A binder for this site on Mu-like prophage FluMu protein gp41, from Bacillota, faces a mixed chemical problem. Helices and an adjoining loop present aromatic and aliphatic side chains among polar groups, so a partner must cover the greasy surface while replacing the hydrogen bonds that buried polar atoms would otherwise make with water. The binder here is a nanobody, numbered sequentially along its chain, as is the target. All structures and binding effects below are computed, and none has been measured.

Target sequence: MKLNKPITKNGVEIAELNFDFNKITGNQIIAAEKEARLLGDTTPDSCYSKTFQAIIAARAANESVIVDDILNLSGADFIQATTVAANFLFGWALPGAHQENS

Starting nanobody: ELQLVESGGGLVQAGGSLTVSCAASGFTFSINNMGWSRQAPGKERELVAMIRLDGNKKYADTVEGRFTISRDNAKNTLYLQMNSLKPEDTAMYYCVARRFYFEGGTYKLYEYWGQGTQVTVSG

Here is the predicted structure of the unmutated complex.
């Protein structure tokens, strides 16, 4: 995804985020849930948590970013990054809800 | 505008092979879950194959081992390679994209369908 507002990290501009969810393991998902709770997340189902989604996005990014970099994105870029992570987490069907449009 | 355009359908003999394609535009292809559904006359729609944005694939039991789904993110194109075709594979084949959007504080599922490409297996 191209960033509307690029970020600068250690003097290097990051203008896009490229995600590889194939590298995300079950252990990393469990670790991300624990990290979200340490950051104050109280969402009962972590798949819906913006904090959890931000952690998953940071871990899936090919660029050298941490959760704080995702949290400090512009609002529009943050919504896009966390929505991409949500589509990975939800997969083909939305947990606990089902709605189809055509 | 999101658009899905299928092509490559046609008439093929039983035991033959065919590849159908779906050209996608108006969205970021690589971050969507994609699939193929088919509908034979008088039958309900059947999800035949699905590929997740992480590359994981699933198939209906009726086509497993014969059909292969793949995607080319650089070309925004979804493929279905169909081998060992049978008359019961005769159907309209639809490209399907599923995307969850964050709207009004919740996720909503949107499902997008192409117009389909006809596959007819004779013999």

At the start, nanobody residues N33, L47, M50, V96 and R98 gather around target W92. CDR2 lies against target F21 and F88, while CDR3 extends to target K50 and I79. Each variant adds nanobody mutations to the baseline, meaning the best design so far, and is compared with it.

Variant R98W+L109K gives a predicted loss of affinity. In the baseline, R98 of CDR3 lies against target W92 and hydrogen-bonds to its backbone, while nanobody L109 only grazes target E100. Tryptophan may be unable to reproduce arginine's bond, but the variant cannot be placed reliably, and this pair alone does not separate the two effects. The baseline stands.

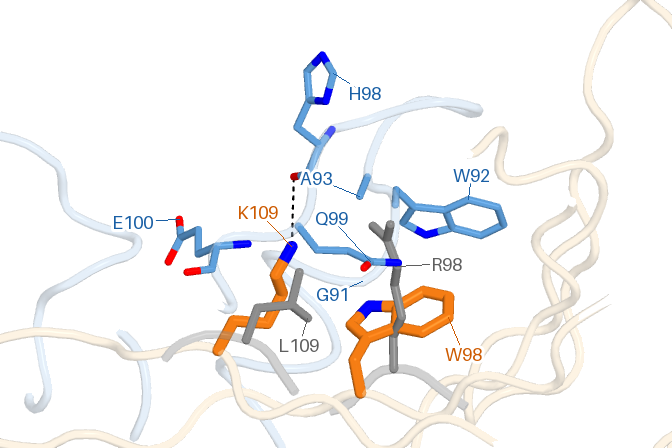
R98W+L109K near target W92 and E100, with old side chains in gray, new ones in orange and target residues in blue. In every panel, a dashed line is a polar contact in that particular model; the text counts only contacts that most of the models share.

Binding after L53G+L109K is predicted to be weaker. L53 in CDR2 rests on target F21, N87 and F88, and glycine has no side chain to cover that largely aromatic patch. This is a plausible cost, although there is no dependable bound structure to confirm it. The pair is set aside.

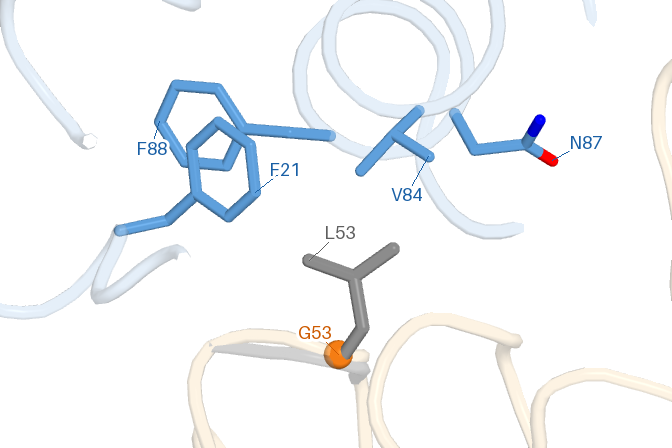
L53G, with the variant laid onto the baseline pose, near target F21, N87 and F88.

The computed result for F102Y is essentially unaltered binding. Either ring at this CDR3 position contacts target K50 and I79, so the added hydroxyl seems to be tolerated without contributing much. The nanobody keeps F102.

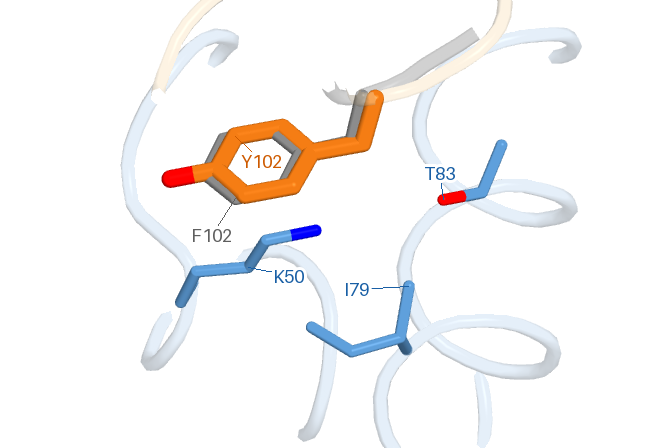
F102Y beside target K50, I79 and T83.

The model says L109K alone strengthens the interface. The leucine's glancing contact with target E100 gives way to a lysine with no lasting partner, and nanobody Y107 trades packing on target Q53 for Y48. Lysine may suit a CDR3 position near an acidic residue, though no salt bridge appears. L109K enters the baseline, which points to R98W and L53G as the harmful members of the earlier pairs.

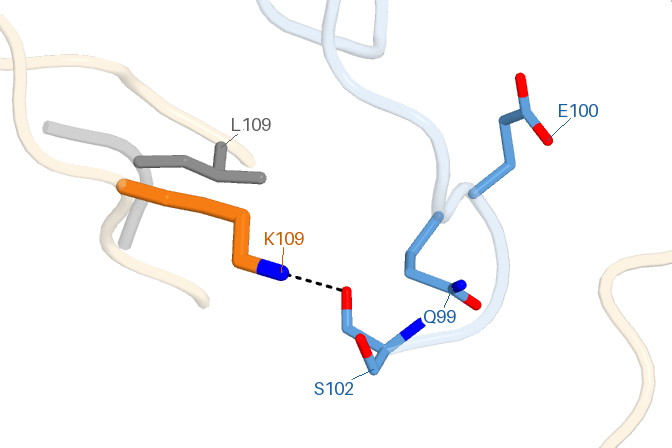
L109K near target Q99, E100 and S102.

Variant I31F+Y101L brings a predicted gain in affinity. In CDR1, I31 touches target V84, whereas F31 also reaches target M1 and F19. CDR3 position 101 only brushes target T83 with either side chain, and nanobody Y107 regains its packing on target Q53. Wider hydrophobic coverage by the phenyl ring is a likely explanation, but neither mutation is tested alone. Both are carried forward.

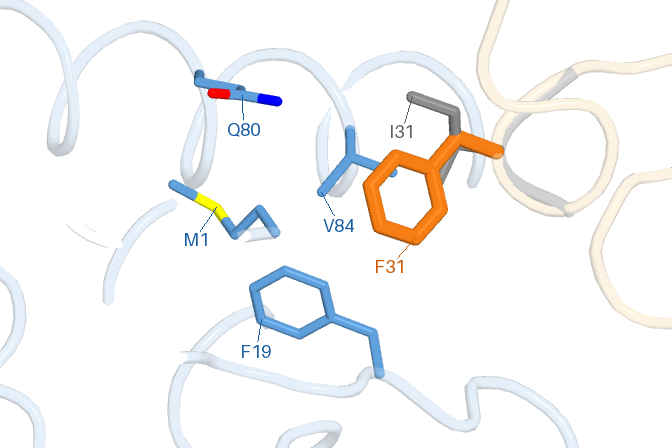
I31F among target M1, F19, Q80 and V84.

Binding after Y107F is expected to be far weaker. Y107 in CDR3 hydrogen-bonds to target K50 and Q53 and nestles against Q53, T83, A86 and F90. Phenylalanine lacks only the hydroxyl, yet the model finds no convincing way to dock the variant. The hydroxyl's bonds therefore appear central to this part of the interface, and tyrosine stays.

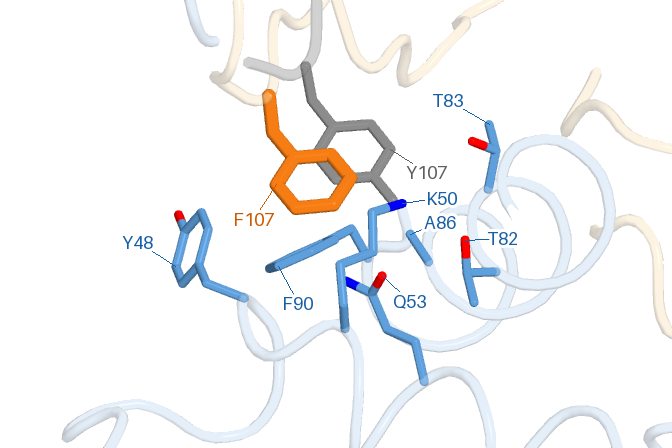
Y107F with target K50, Q53, T83, A86 and F90.

For R99Y+Y107E, the computation gives much weaker binding. R99 in CDR3 makes only marginal contact with target N87, whereas nanobody Y107 supplies both ring packing and hydrogen bonds. Glutamate might in principle pair with target K50, but it is shorter and would bring a charge toward nonpolar A86 and F90. No reliable complex emerges, and R99Y may share the blame. Neither mutation is kept.

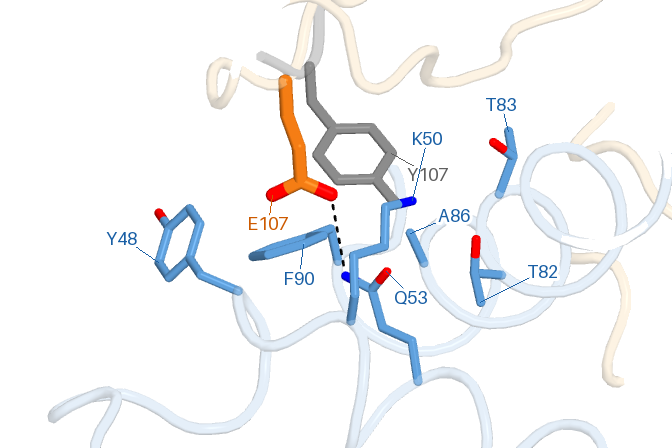
Y107E with target K50, Q53, A86 and F90.

According to the model, E111T greatly weakens the interface. Neither glutamate nor threonine at this CDR3 position holds a steady contact with the target, but nanobody N33 loses its hydrogen bond to the backbone of target G91. The contacts do not explain so large an effect; perhaps the glutamate supports the shape of CDR3. The baseline retains E111.

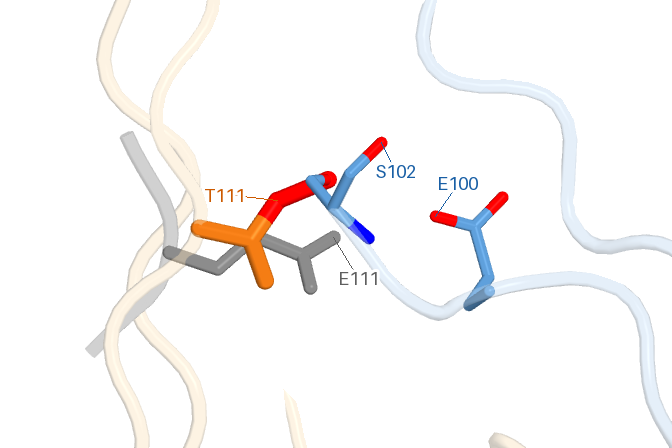
E111T with target E100 and S102.

Variant V96Y shows a large predicted loss of affinity. Both valine and tyrosine at this CDR3 position touch target W92, but in the variant, framework residue L47 no longer does. The bulkier ring probably disturbs the fit of the residues around the tryptophan. V96 is retained.

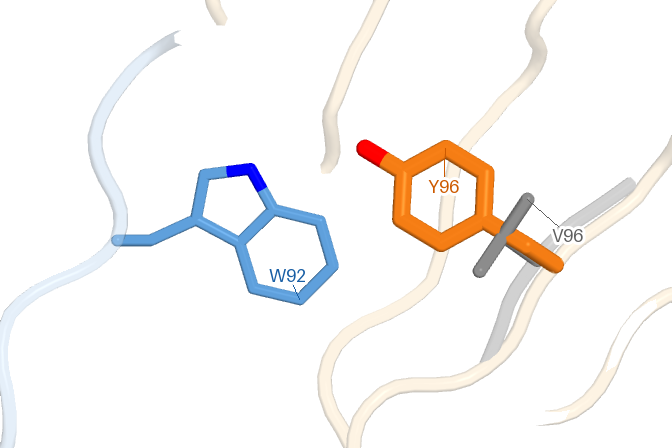
V96Y next to target W92.

Modelled binding after N32L is stronger. This CDR1 residue has no persistent target contact before or after, so the contacts offer no explanation. Leucine might help settle the loop that presents its neighbours F31 and N33, but that is conjecture. N32L joins the baseline.

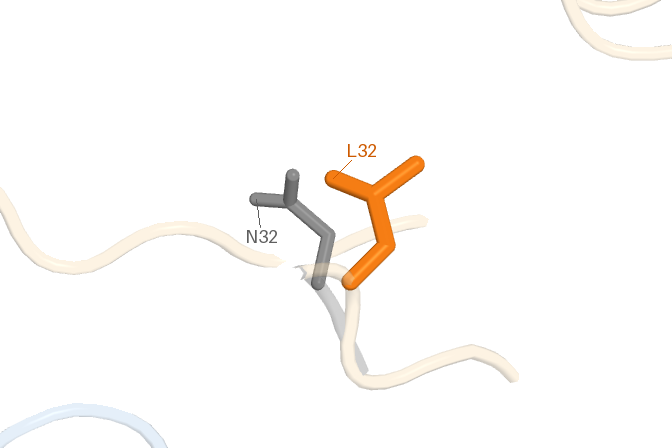
N32L, with no target residue close enough to be drawn.

The calculation for G35L indicates weaker binding. G35 in CDR1 just touches target W92, and leucine makes no stable contact in its place. Nanobody L47 and V96 both lose their hold on that tryptophan, while nanobody R52 picks up a contact with it. The added bulk seems to rearrange the pocket, suggesting that glycine is useful for the room it leaves. G35 stays.

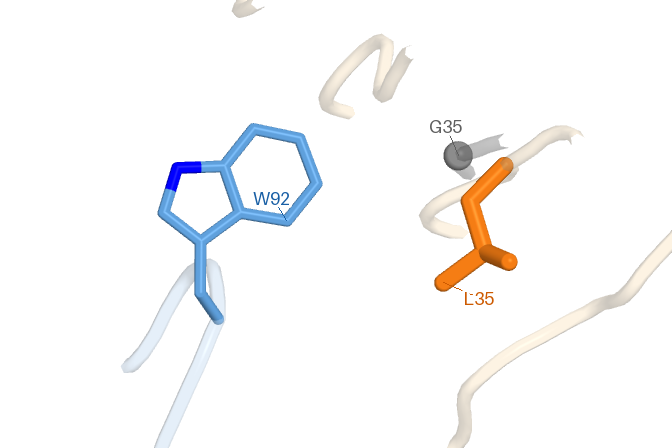
G35L near target W92.

The model says M50N severely weakens the interface. M50 in CDR2 lays a flexible, nonpolar side chain against target W92. Asparagine is shorter and polar, presumably a poor substitute against an indole ring, and the variant has no trustworthy bound arrangement. The baseline keeps methionine.

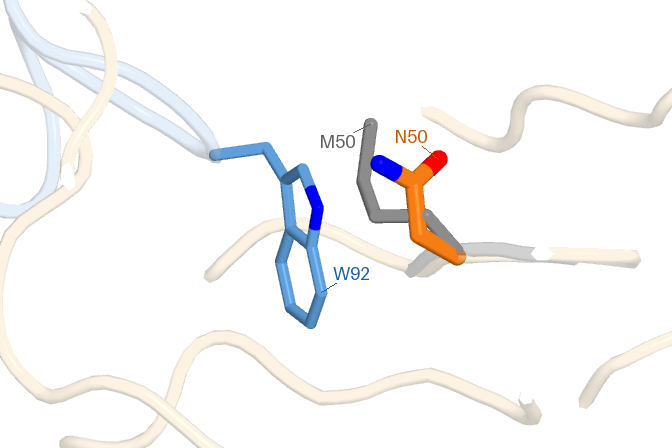
M50N, with the variant laid onto the baseline pose, beside target W92.

Variant M34Y leads to a predicted drop in affinity. Either side chain at this CDR1 position scarcely reaches target W92, but nanobody Y107 loses its packing against target Q53. This position usually points into a nanobody's core, so a larger ring could disturb the binding loops indirectly. The mutation is dropped.

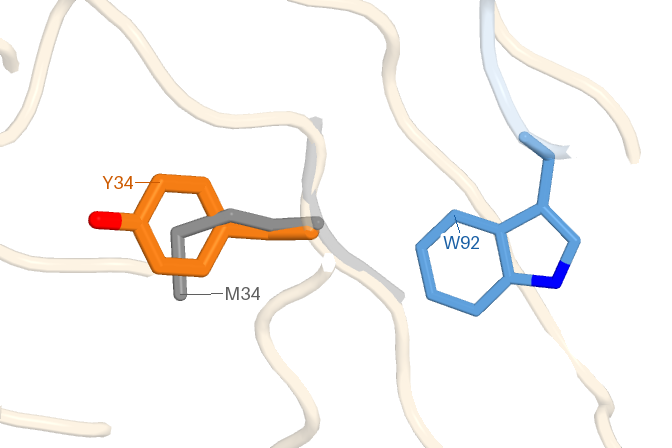
M34Y near target W92.

Binding after F100V is predicted to be far weaker. F100 in CDR3 spreads across target N87, F90, W92, A93 and L94. Valine preserves the backbone hydrogen bond to target N87 and touches A86, N87, F90 and L94, but misses W92 and A93. Nanobody K109 gains a contact with target L94, evidently without compensating. The broad ring seems needed to span helix and loop, and it remains.

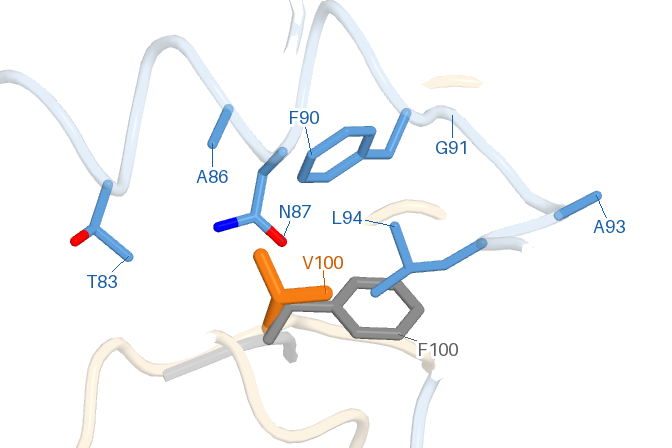
F100V among target A86, N87, F90, A93 and L94.

The computed outcome for Y107N is much weaker binding, and the variant cannot be positioned with confidence. Asparagine can form hydrogen bonds, but it is probably too short to reach target K50 and Q53 as tyrosine does, and it has no ring to set against target T83, A86 and F90. Together with Y107F, this suggests that the position needs both the ring and its polar tip. Y107 is kept.

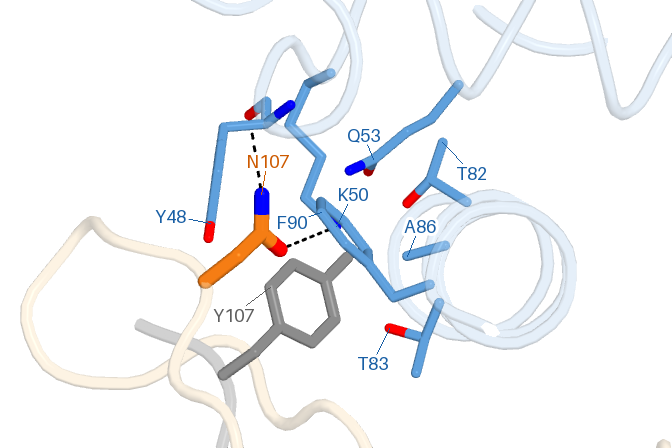
Y107N with target K50, Q53, T83, A86 and F90.

In the model, L53G+R99V weakens the interface. Glycine gives up the leucine's contacts with target F21, N87 and F88, and the nanobody shifts on the target. Nanobody position 99 only skims target N87, whether arginine or valine. Lost CDR2 packing is the likelier cause, in keeping with the earlier L53G variant, although R99V is not cleared. The baseline is unchanged.

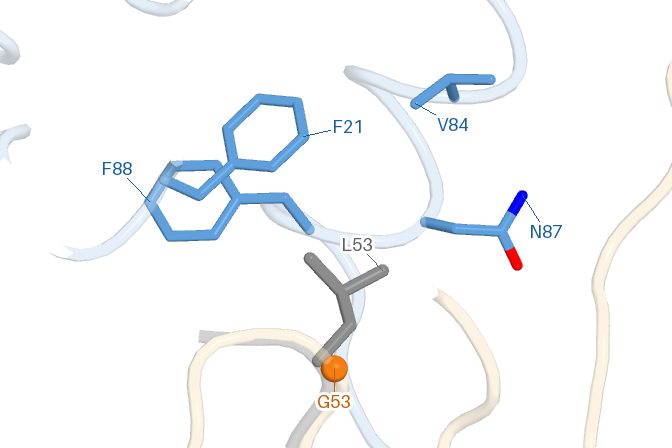
L53G near target F21, V84, N87 and F88.

The best design of the series is therefore I31F+N32L+Y101L+L109K. Its predicted binding is far better than that of the starting nanobody, and its interface is modelled with moderate confidence.

Final nanobody: ELQLVESGGGLVQAGGSLTVSCAASGFTFSFLNMGWSRQAPGKERELVAMIRLDGNKKYADTVEGRFTISRDNAKNTLYLQMNSLKPEDTAMYYCVARRFLFEGGTYKKYEYWGQGTQVTVSG

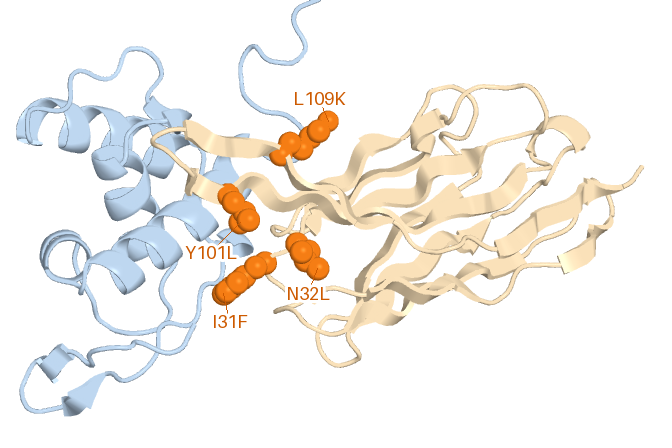
The whole final complex, with the target in pale blue, the nanobody in pale orange and the side chains of I31F, N32L, Y101L and L109K as orange spheres.

Against this target, the predictions favor a closely fitted pocket around target W92, built from nanobody N33, L47, M50, V96 and R98. They prefer nonpolar methionine at 50, compact valine at 96 and the space left by glycine at 35. Nanobody N33, R52, R98 and the backbone of F100 add hydrogen bonds along the target stretch from N87 to W92.

Beyond that pocket, they favor tyrosine at nanobody position 107 to combine packing with bonds to target K50 and Q53, a broad aromatic ring at 100, and a hydrophobic side chain at 53 over target F21 and F88. Nanobody position 102 accepts phenylalanine or tyrosine. Phenylalanine at 31 extends coverage to target M1 and F19, though its benefit is seen only alongside Y101L.

The predictions discourage crowding the tryptophan pocket, making its lining more polar, and trimming the side chains at nanobody positions 53, 100 and 107. They also prefer nanobody L32, M34, K109 and E111 to the alternatives tried, so a residue with little or no target contact should not be assumed free to change.